Researcher: What stands out at this site is an aspartate on an exposed loop of the target, with greasy surface close by. The target is a TlpA disulfide reductase family protein from Oxalobacteraceae, and the binder is a nanobody. Here are the two sequences, each numbered straight along the chain shown.
Target: MTMTLPDSKGQPQKLSQWQGKFLVVNFWATWCAPCVQEMPELSALQNELAAKNIQLLGLGIDSPGNIAEFAEKYKITYPLFAAGMEGTELSRQLGNQAGGLPFTVLIAPDGSLVKSYLGRLKMDELRADITKLTM
Starting nanobody: QVQLQESGGGLVQPGGSLRLSCTASESISTMGTMGWYRQISGKERELVARILIFFSDIDYSDSVKGRFTITRDNTKNTVYLQMNSLKRGDTAVYYCNAAASINYRREDIWGQGTQVTVSS

Predicted structure:
């Protein structure tokens, strides 16, 4: 079964539409303070990364309405999805045993998980890691 | 060090069924892909079926579509290949494969293989 999640408008979206790109997948919630603090920085990073065939995706442990409101308020430029309970389980399967947020994974174009981060991202570290993994 | 253990091969008549299992020594949820390849005598290994773990998408080779089904059980770190309507041309050694990222390098991990023989 192909992974499908509602976007901020509630419309089901297949995540495989981004297959073949290097993905930065961020698990977050609007009630998660370090998540919301880093997401404007991630939105700015997406603008930088777009020329490199790199795509950020935000999987929110939240309702579509809360996610849509957040995206409008903070002008988030990358796709956001309402992942709910399925997103919590997916993050645990990807190595987030405690279920903590934020949790970020890097997915190579072939679908391999190549790195994960638990907690607030350090953008210089993330940028350096992406550069190394995409050379 | 991740290890893959296959089981379930054997001798079966044309039209019969077999189920292969592949159990990983670590969680399969972080693998990029897991799946099955086969080596028919005198030929190179070829893809049979593969799951892209993050996306849950499945690739089947054309020769097995509609007859073989790949599934997984993350709680048992196991991938299964249900092989129905077996033909003599399916006779091969079947290898489990996982692609994983180790030290920022993509590594292919292979099982030892299990023989499937389709003969009347």
């Amino acid at each position: 079964m192909t992974m499908t999640l509602p976007d901020s408008k509630g419309q089901p979206q297949k995540l495989s539409q981004w297959q073949g790109k290097f993905l930065v997948v961020n698990f977050w919630a609007t009630w998660c303070a370090p998540c919301v603090q880093e997401m404007p920085e991630l939105s700015a990073l997406q603008n930088e990364l777009a020329a490199k065939n790199i795509q950020l995706l935000g999987l929110g442990i939240d309702s579509p309405g809360n996610i849509a409101e957040f995206a409008e308020k903070y002008k988030i430029t990358y796709p956001l999805f309402a992942a709910g309970m399925e997103g919590t389980e997916l993050s645990r399967q990807l190595g987030n045993q405690a279920g903590g947020l934020p949790f970020t994974v890097l997915i190579a174009p072939d679908g391999s998980l190549v790195k994960s981060y638990l907690g607030r991202l350090k953008m210089d570290e993330l940028r350096a890691d992406i550069t190394k993994l995409t050379m | 060090q991740v290890q893959l253990q296959e089981s379930g091969g054997g001798l079966v008549q044309p039209g019969g069924s077999l189920r292969l299992s592949c159990t990983a020594s670590e969680s399969i949820s972080t693998m990029g892909t897991m799946g099955w390849y086969r080596q028919i005598s005198g030929k190179e290994r070829e893809l049979v079926a593969r799951i892209l773990i993050f996306f849950s998408d499945i690739d089947y080779s054309d020769s097995v579509k509609g007859r073989f089904t790949i599934t997984r059980d993350n709680t048992k770190n196991t991938v299964y290949l249900q092989m129905n309507s077996l033909k003599r041309g399916d006779t091969a050694v079947y290898y489990c494969n996982a692609a994983a990222s180790i030290n920022y390098r993509r590594e292919d991990i292979w099982g030892q293989g299990t023989q499937v023989t389709v003969s009347s």
That aspartate is D110. What else does the starting design meet?

Modeller: Before that, a caution: every structure and effect we discuss is computed by a structural model, plausible but not verified by experiment. In the modelled complex, the binder's CDR2 places F54 against the target's I107, and F55 against L15, S16, Q19 and L23. F55 also pairs with M3, backbone to backbone. In CDR1, S29 meets Q93 and T30 meets L113, while Y104 in CDR3 lies on L133. So the site mixes hydrophobic patches with polar edges.

Researcher: Take the first mutant, S to G at position 56 in CDR2 together with A to R at position 99 in CDR3. How does it compare with the start?

Modeller: It comes out ahead in the prediction, so both mutations are carried forward. The contacts don't explain why. S56 sits at the fringe of the target's M1, T2 and M3, and G56 stays near M1 and T2 just as loosely. A99 only grazes S112, and so does R99. One mutation removes a side chain and the other adds a long, positively charged one, but the pair can't tell us which matters.

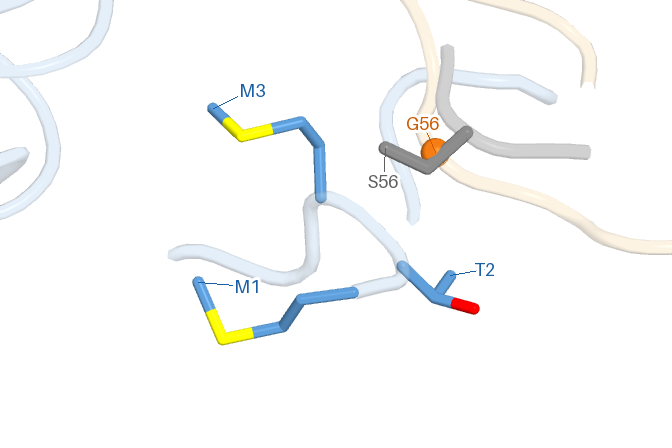
The S56G mutation near target residues M1, T2 and M3, with the old side chain in gray, the new one in orange and the target's residues in blue. Only one of the repeated predictions is pictured each time, with dashes for its possible hydrogen bonds; the text follows the consensus of the predictions, so the two can differ.

Researcher: On that background, the next mutant pairs F to N at position 54 with S to A at position 101. What happens?

Modeller: This one is predicted to be severely damaging, and the running best stays as it is. There, F54 of CDR2 nestles among the target's V25, L94 and I107. S101 of CDR3 bonds through its backbone to D110 and S112, and through its side chain to D110. With both changed, the model no longer settles on a reliable way to dock the binder. Asparagine is polar and a poor match for a greasy pocket, while alanine lacks the hydroxyl that serine offers D110. Either loss could be to blame.

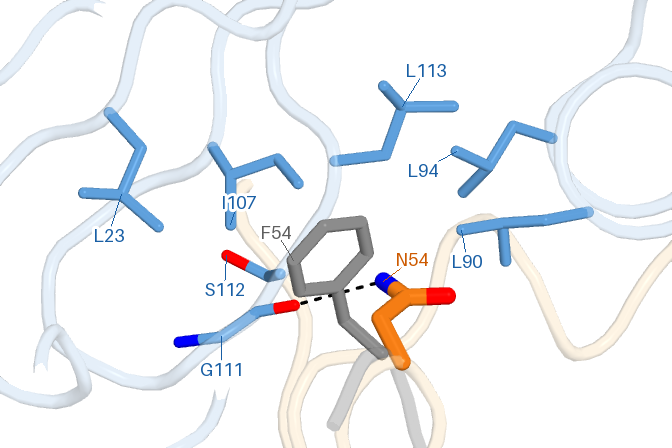
The F54N mutation beside target residues L23, L90, L94, I107, G111, S112 and L113.

Researcher: Then consider F to V at position 54 alone. Valine is at least hydrophobic.

Modeller: Even so, it is strongly disfavored by the calculation, and F54 stays. The phenylalanine's contacts with V25, L94 and I107 have no dependable replacement, because the docking is again uncertain. This is a single mutation, so the loss belongs to position 54. Valine keeps the greasy character but is smaller and has no ring, so it probably fills the pocket too poorly.

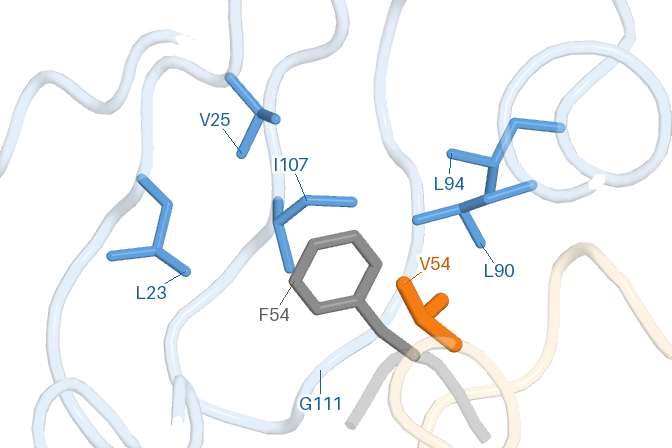
The F54V mutation, laid onto the earlier design's placement, with target residues L23, V25, L90, L94, I107 and G111.

Researcher: Leucine is larger than valine. What about F to L at position 54, combined with G to A at position 56?

Modeller: The double mutant is expected to reduce affinity sharply, so it is set aside. F54 again gives up its place among V25, L94 and I107, and G56 its loose position by M1 and T2, with no trustworthy arrangement in their stead. Leucine has more bulk than valine but is still not aromatic, which fits the idea that this pocket needs a ring. The alanine at 56 may contribute too, so this mutant supports that idea without proving it.

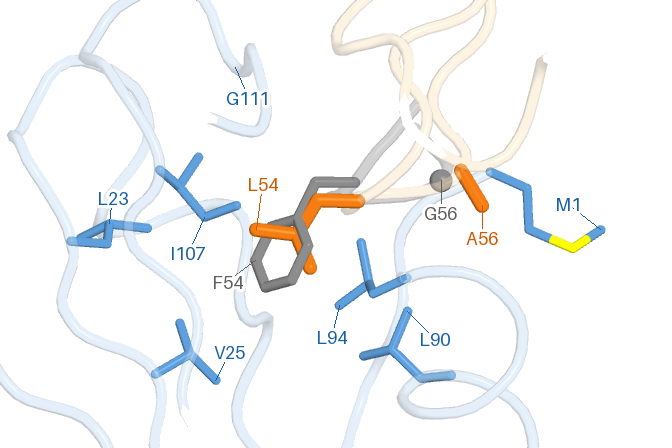
The F54L and G56A mutations with target residues M1, L23, V25, L90, L94, I107 and G111.

Researcher: Next door, what does F to G at position 55 do?

Modeller: It is predicted to impair binding badly, and F55 is retained. In the running best, F55 covers the target's L15, S16, Q19 and L23 while its backbone pairs with that of M3. Glycine still has a backbone but no side chain, and the model finds no convincing placement for the mutant. The likeliest reason is the loss of a large hydrophobic surface.

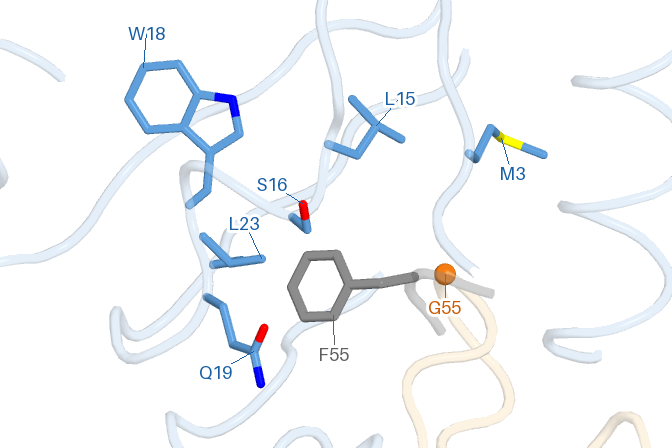
The F55G mutation with target residues M3, L15, S16, W18, Q19 and L23.

Researcher: Staying in CDR2, the next mutation is L to W at position 52.

Modeller: Here the calculation favors the change, and W52 joins the running best. L52 touches only Q19 of the target, whereas W52 covers Q19 and reaches D110 as well. The surroundings shift: S29 now meets Q93, and F54 trades V25 and L94 for L15 and L90. The backbone hydrogen bond from G32 to S112 disappears. Tryptophan's larger, flat surface probably explains the gain by bridging two parts of the site that leucine can't span.

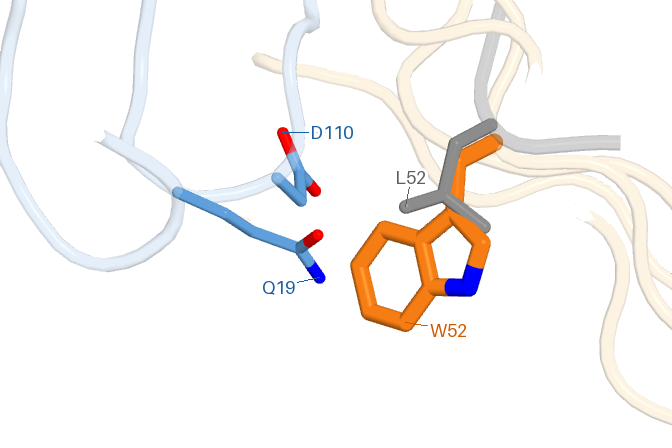
The L52W mutation with target residues Q19 and D110.

Researcher: In CDR3, what follows from Y to F at position 104?

Modeller: The mutation is expected to enhance affinity, so F104 is carried forward. Y104 rests on the target's V114, K132 and L133, where a strand meets the C-terminal helix. F104 keeps all three and adds K115 and D129. The only chemical difference is a lost hydroxyl, and a plain ring may simply suit this largely greasy spot better.

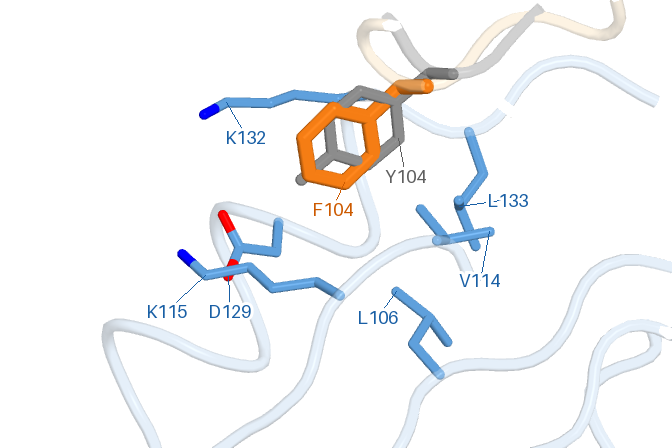
The Y104F mutation with target residues L106, V114, K115, D129, K132 and L133.

Researcher: If the ring matters there, F to Q at position 104 should be informative.

Modeller: It falls far behind in the prediction, and F104 remains. The phenylalanine's contacts with V114, K115, D129, K132 and L133 give way to an unreliable docking. Glutamine has reasonable length but is polar and has no ring, so it likely makes a poor partner for V114 and L133.

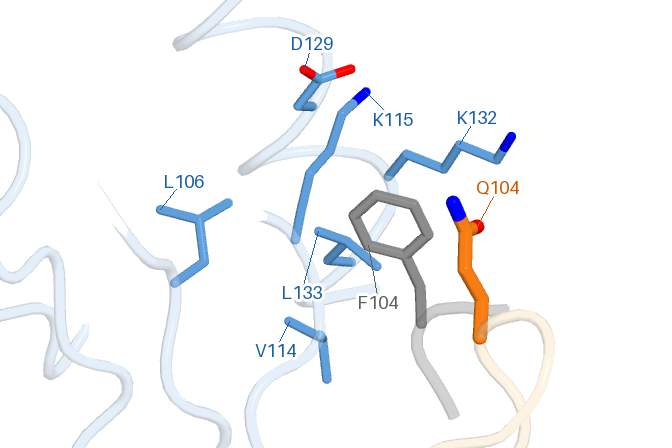
The F104Q mutation with target residues L106, V114, K115, D129, K132 and L133.

Researcher: G32 in CDR1 has no side chain at all. What does G to T at position 32 do?

Modeller: That mutant is predicted to be heavily damaging, so the glycine stays. G32 lies close to the target's D110, G111 and S112 without gripping them. With threonine, the model can't place the binder with any confidence. A residue that contributes little contact can still matter if it leaves room, and crowding against this loop is a reasonable inference.

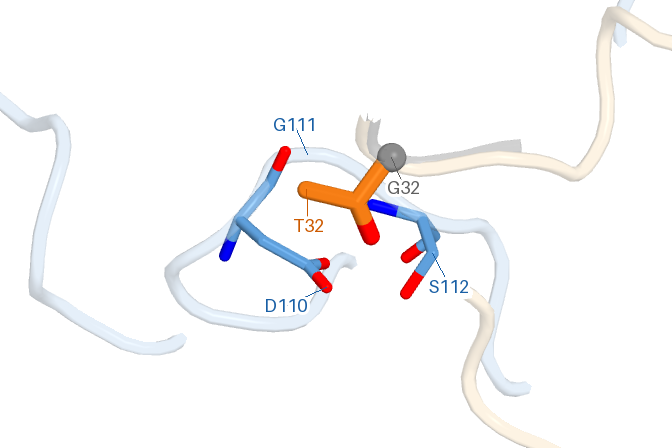
The G32T mutation, laid onto the earlier design's placement, with target residues D110, G111 and S112.

Researcher: Now a charge reversal near the aspartate: R to E at position 106.

Modeller: The prediction is that it improves binding, and E106 enters the running best. That is surprising, since it puts a negative side chain near D110. Yet R106 makes little of its position, while E106 lies against A108 and D110 and its side chain hydrogen-bonds to D110's backbone. At the same time R99 gains a salt bridge with D110, though F54 and F55 both lose contact with G111. The new bonds plausibly outweigh the repulsion between the two acids.

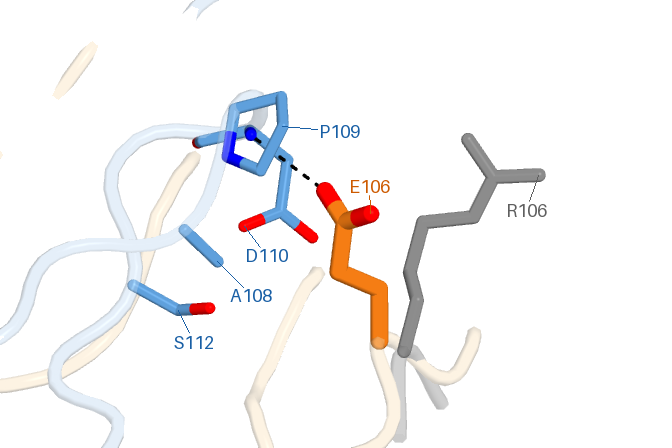
The R106E mutation with target residues A108, P109, D110 and S112.

Researcher: And D to N at position 57, which only removes a charge?

Modeller: It is predicted to be tolerated, with essentially no change, so D57 is kept. D57 hydrogen-bonds to the target's S16, and N57 bonds to Q19 instead. One polar contact replaces another, which may be why the result is neutral.

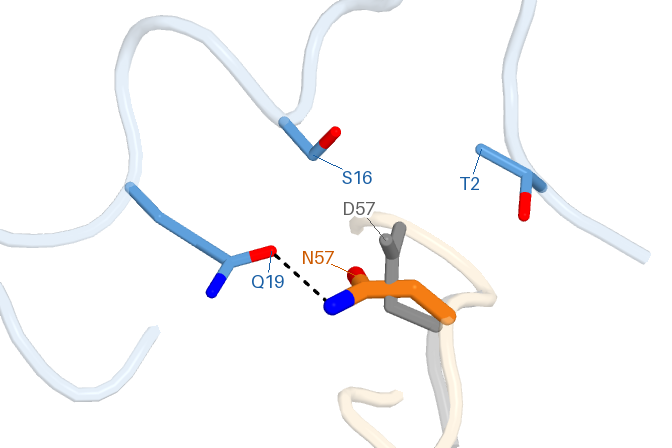
The D57N mutation with target residues T2, S16 and Q19.

Researcher: The next mutant touches two residues that meet D110: W to Y at position 52 and R to N at position 99.

Modeller: Together they are expected to reduce affinity greatly, and neither is adopted. W52 spans Q19 and D110, but Y52 keeps only Q19. R99 contacts D110 and forms a salt bridge with it, while N99 keeps the contact and loses the charge pairing. Both changes weaken the hold on D110, but their shares can't be separated.

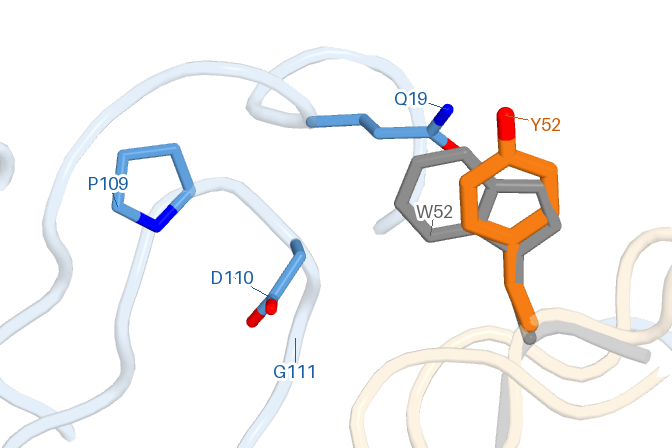
The W52Y mutation with target residues Q19, P109, D110 and G111.

Researcher: Back to CDR3, with F to S at position 104.

Modeller: This mutation is predicted to impair binding severely, and F104 stays again. Where F104 covers V114, D129, K132 and L133, S104 only brushes K132 and L133. Some contacts appear elsewhere: S29 hydrogen-bonds to Q93's backbone, F54 reaches I107, and S101's backbone bonds to D110. Others go, including F54 with L90 and R99's packing against D110. The gains evidently don't compensate, probably because serine is too small and polar to replace the ring.

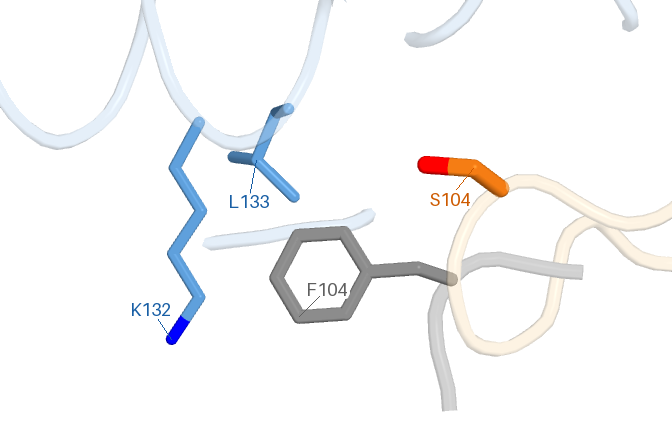
The F104S mutation with target residues K132 and L133, the old binder laid onto the new placement.

Researcher: Does a greasy side chain fare differently at position 32, with G to L?

Modeller: No, it is strongly disfavored, and G32 is retained. The glycine's close approach to D110, G111 and S112 is replaced by an uncertain docking. Threonine is polar and leucine is not, yet both fail in the calculation, so added bulk is the more likely problem.

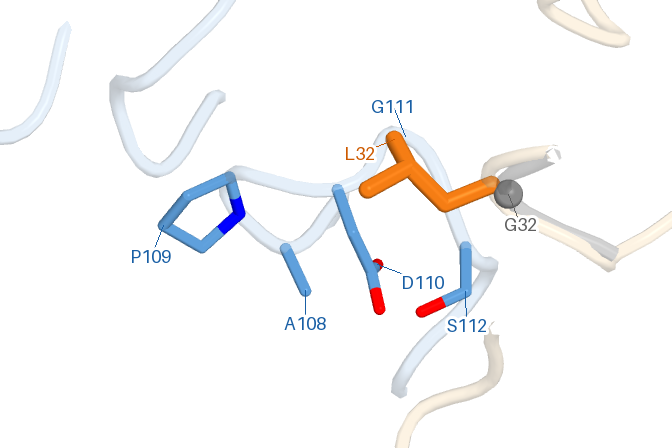
The G32L mutation, laid onto the earlier design's placement, with target residues A108, P109, D110, G111 and S112.

Researcher: That leaves W to D at position 52 with G to H at position 56.

Modeller: The pair lands far behind in the prediction, so the running best is unchanged. W52 gives up Q19 and D110, G56 leaves the neighborhood of M1 and T2, and neither D52 nor H56 finds a lasting partner on the target. The whole binder docks differently. Losing tryptophan's broad surface is a likely factor, but histidine at 56 may share the blame.

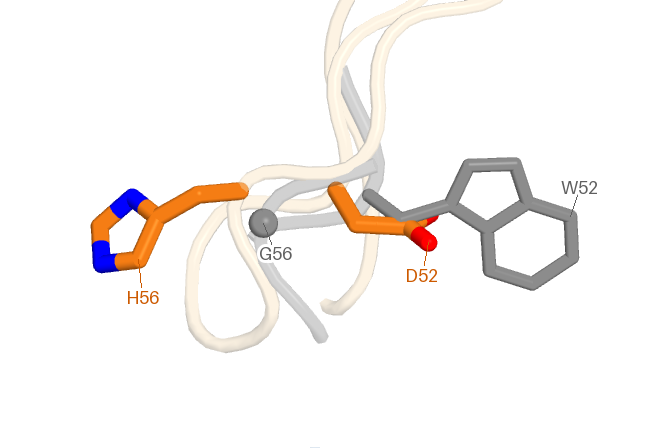
The W52D and G56H mutations, the old binder laid onto the new placement, with no target residue close enough to be drawn.

Researcher: So which design finishes on top?

Modeller: The one carrying S56G, A99R, L52W, Y104F and R106E, which is predicted to bind far better than the start.
Final nanobody: QVQLQESGGGLVQPGGSLRLSCTASESISTMGTMGWYRQISGKERELVARIWIFFGDIDYSDSVKGRFTITRDNTKNTVYLQMNSLKRGDTAVYYCNARASINFREEDIWGQGTQVTVSS

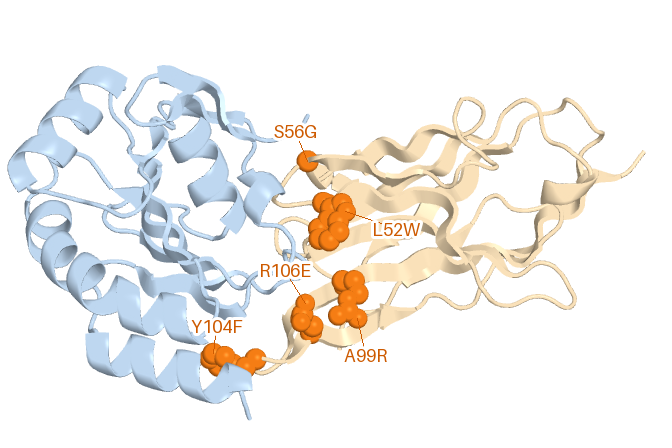
The whole final complex, with the target in pale blue, the binder in pale orange and the side chains that differ from the start as orange spheres.

Researcher: What does this target want from a binder, then?

Modeller: The predictions favor aromatic rings at three anchor points. Position 54 wants phenylalanine among L15, L90 and L94; valine fails there alone, and leucine and asparagine fail in pairs. Position 55 needs its large side chain over L15, S16, Q19 and L23. Position 104 wants a ring against V114 and L133, with phenylalanine ahead of tyrosine and small or polar residues to be avoided.

Around D110, tryptophan at 52 beats leucine, and its other replacements fail only alongside a second mutation. Arginine at 99 supplies a matching charge, though its own value is never isolated. Glutamate at 106 works through D110's backbone, so an acid near an acid isn't always a mistake. S101 adds hydrogen bonds to S112, but its importance is untested on its own.

Position 32 should stay glycine, since both side chains tried there are predicted to be damaging. Position 57 accepts either aspartate or asparagine. Position 56 remains unclear, because it changes only in company.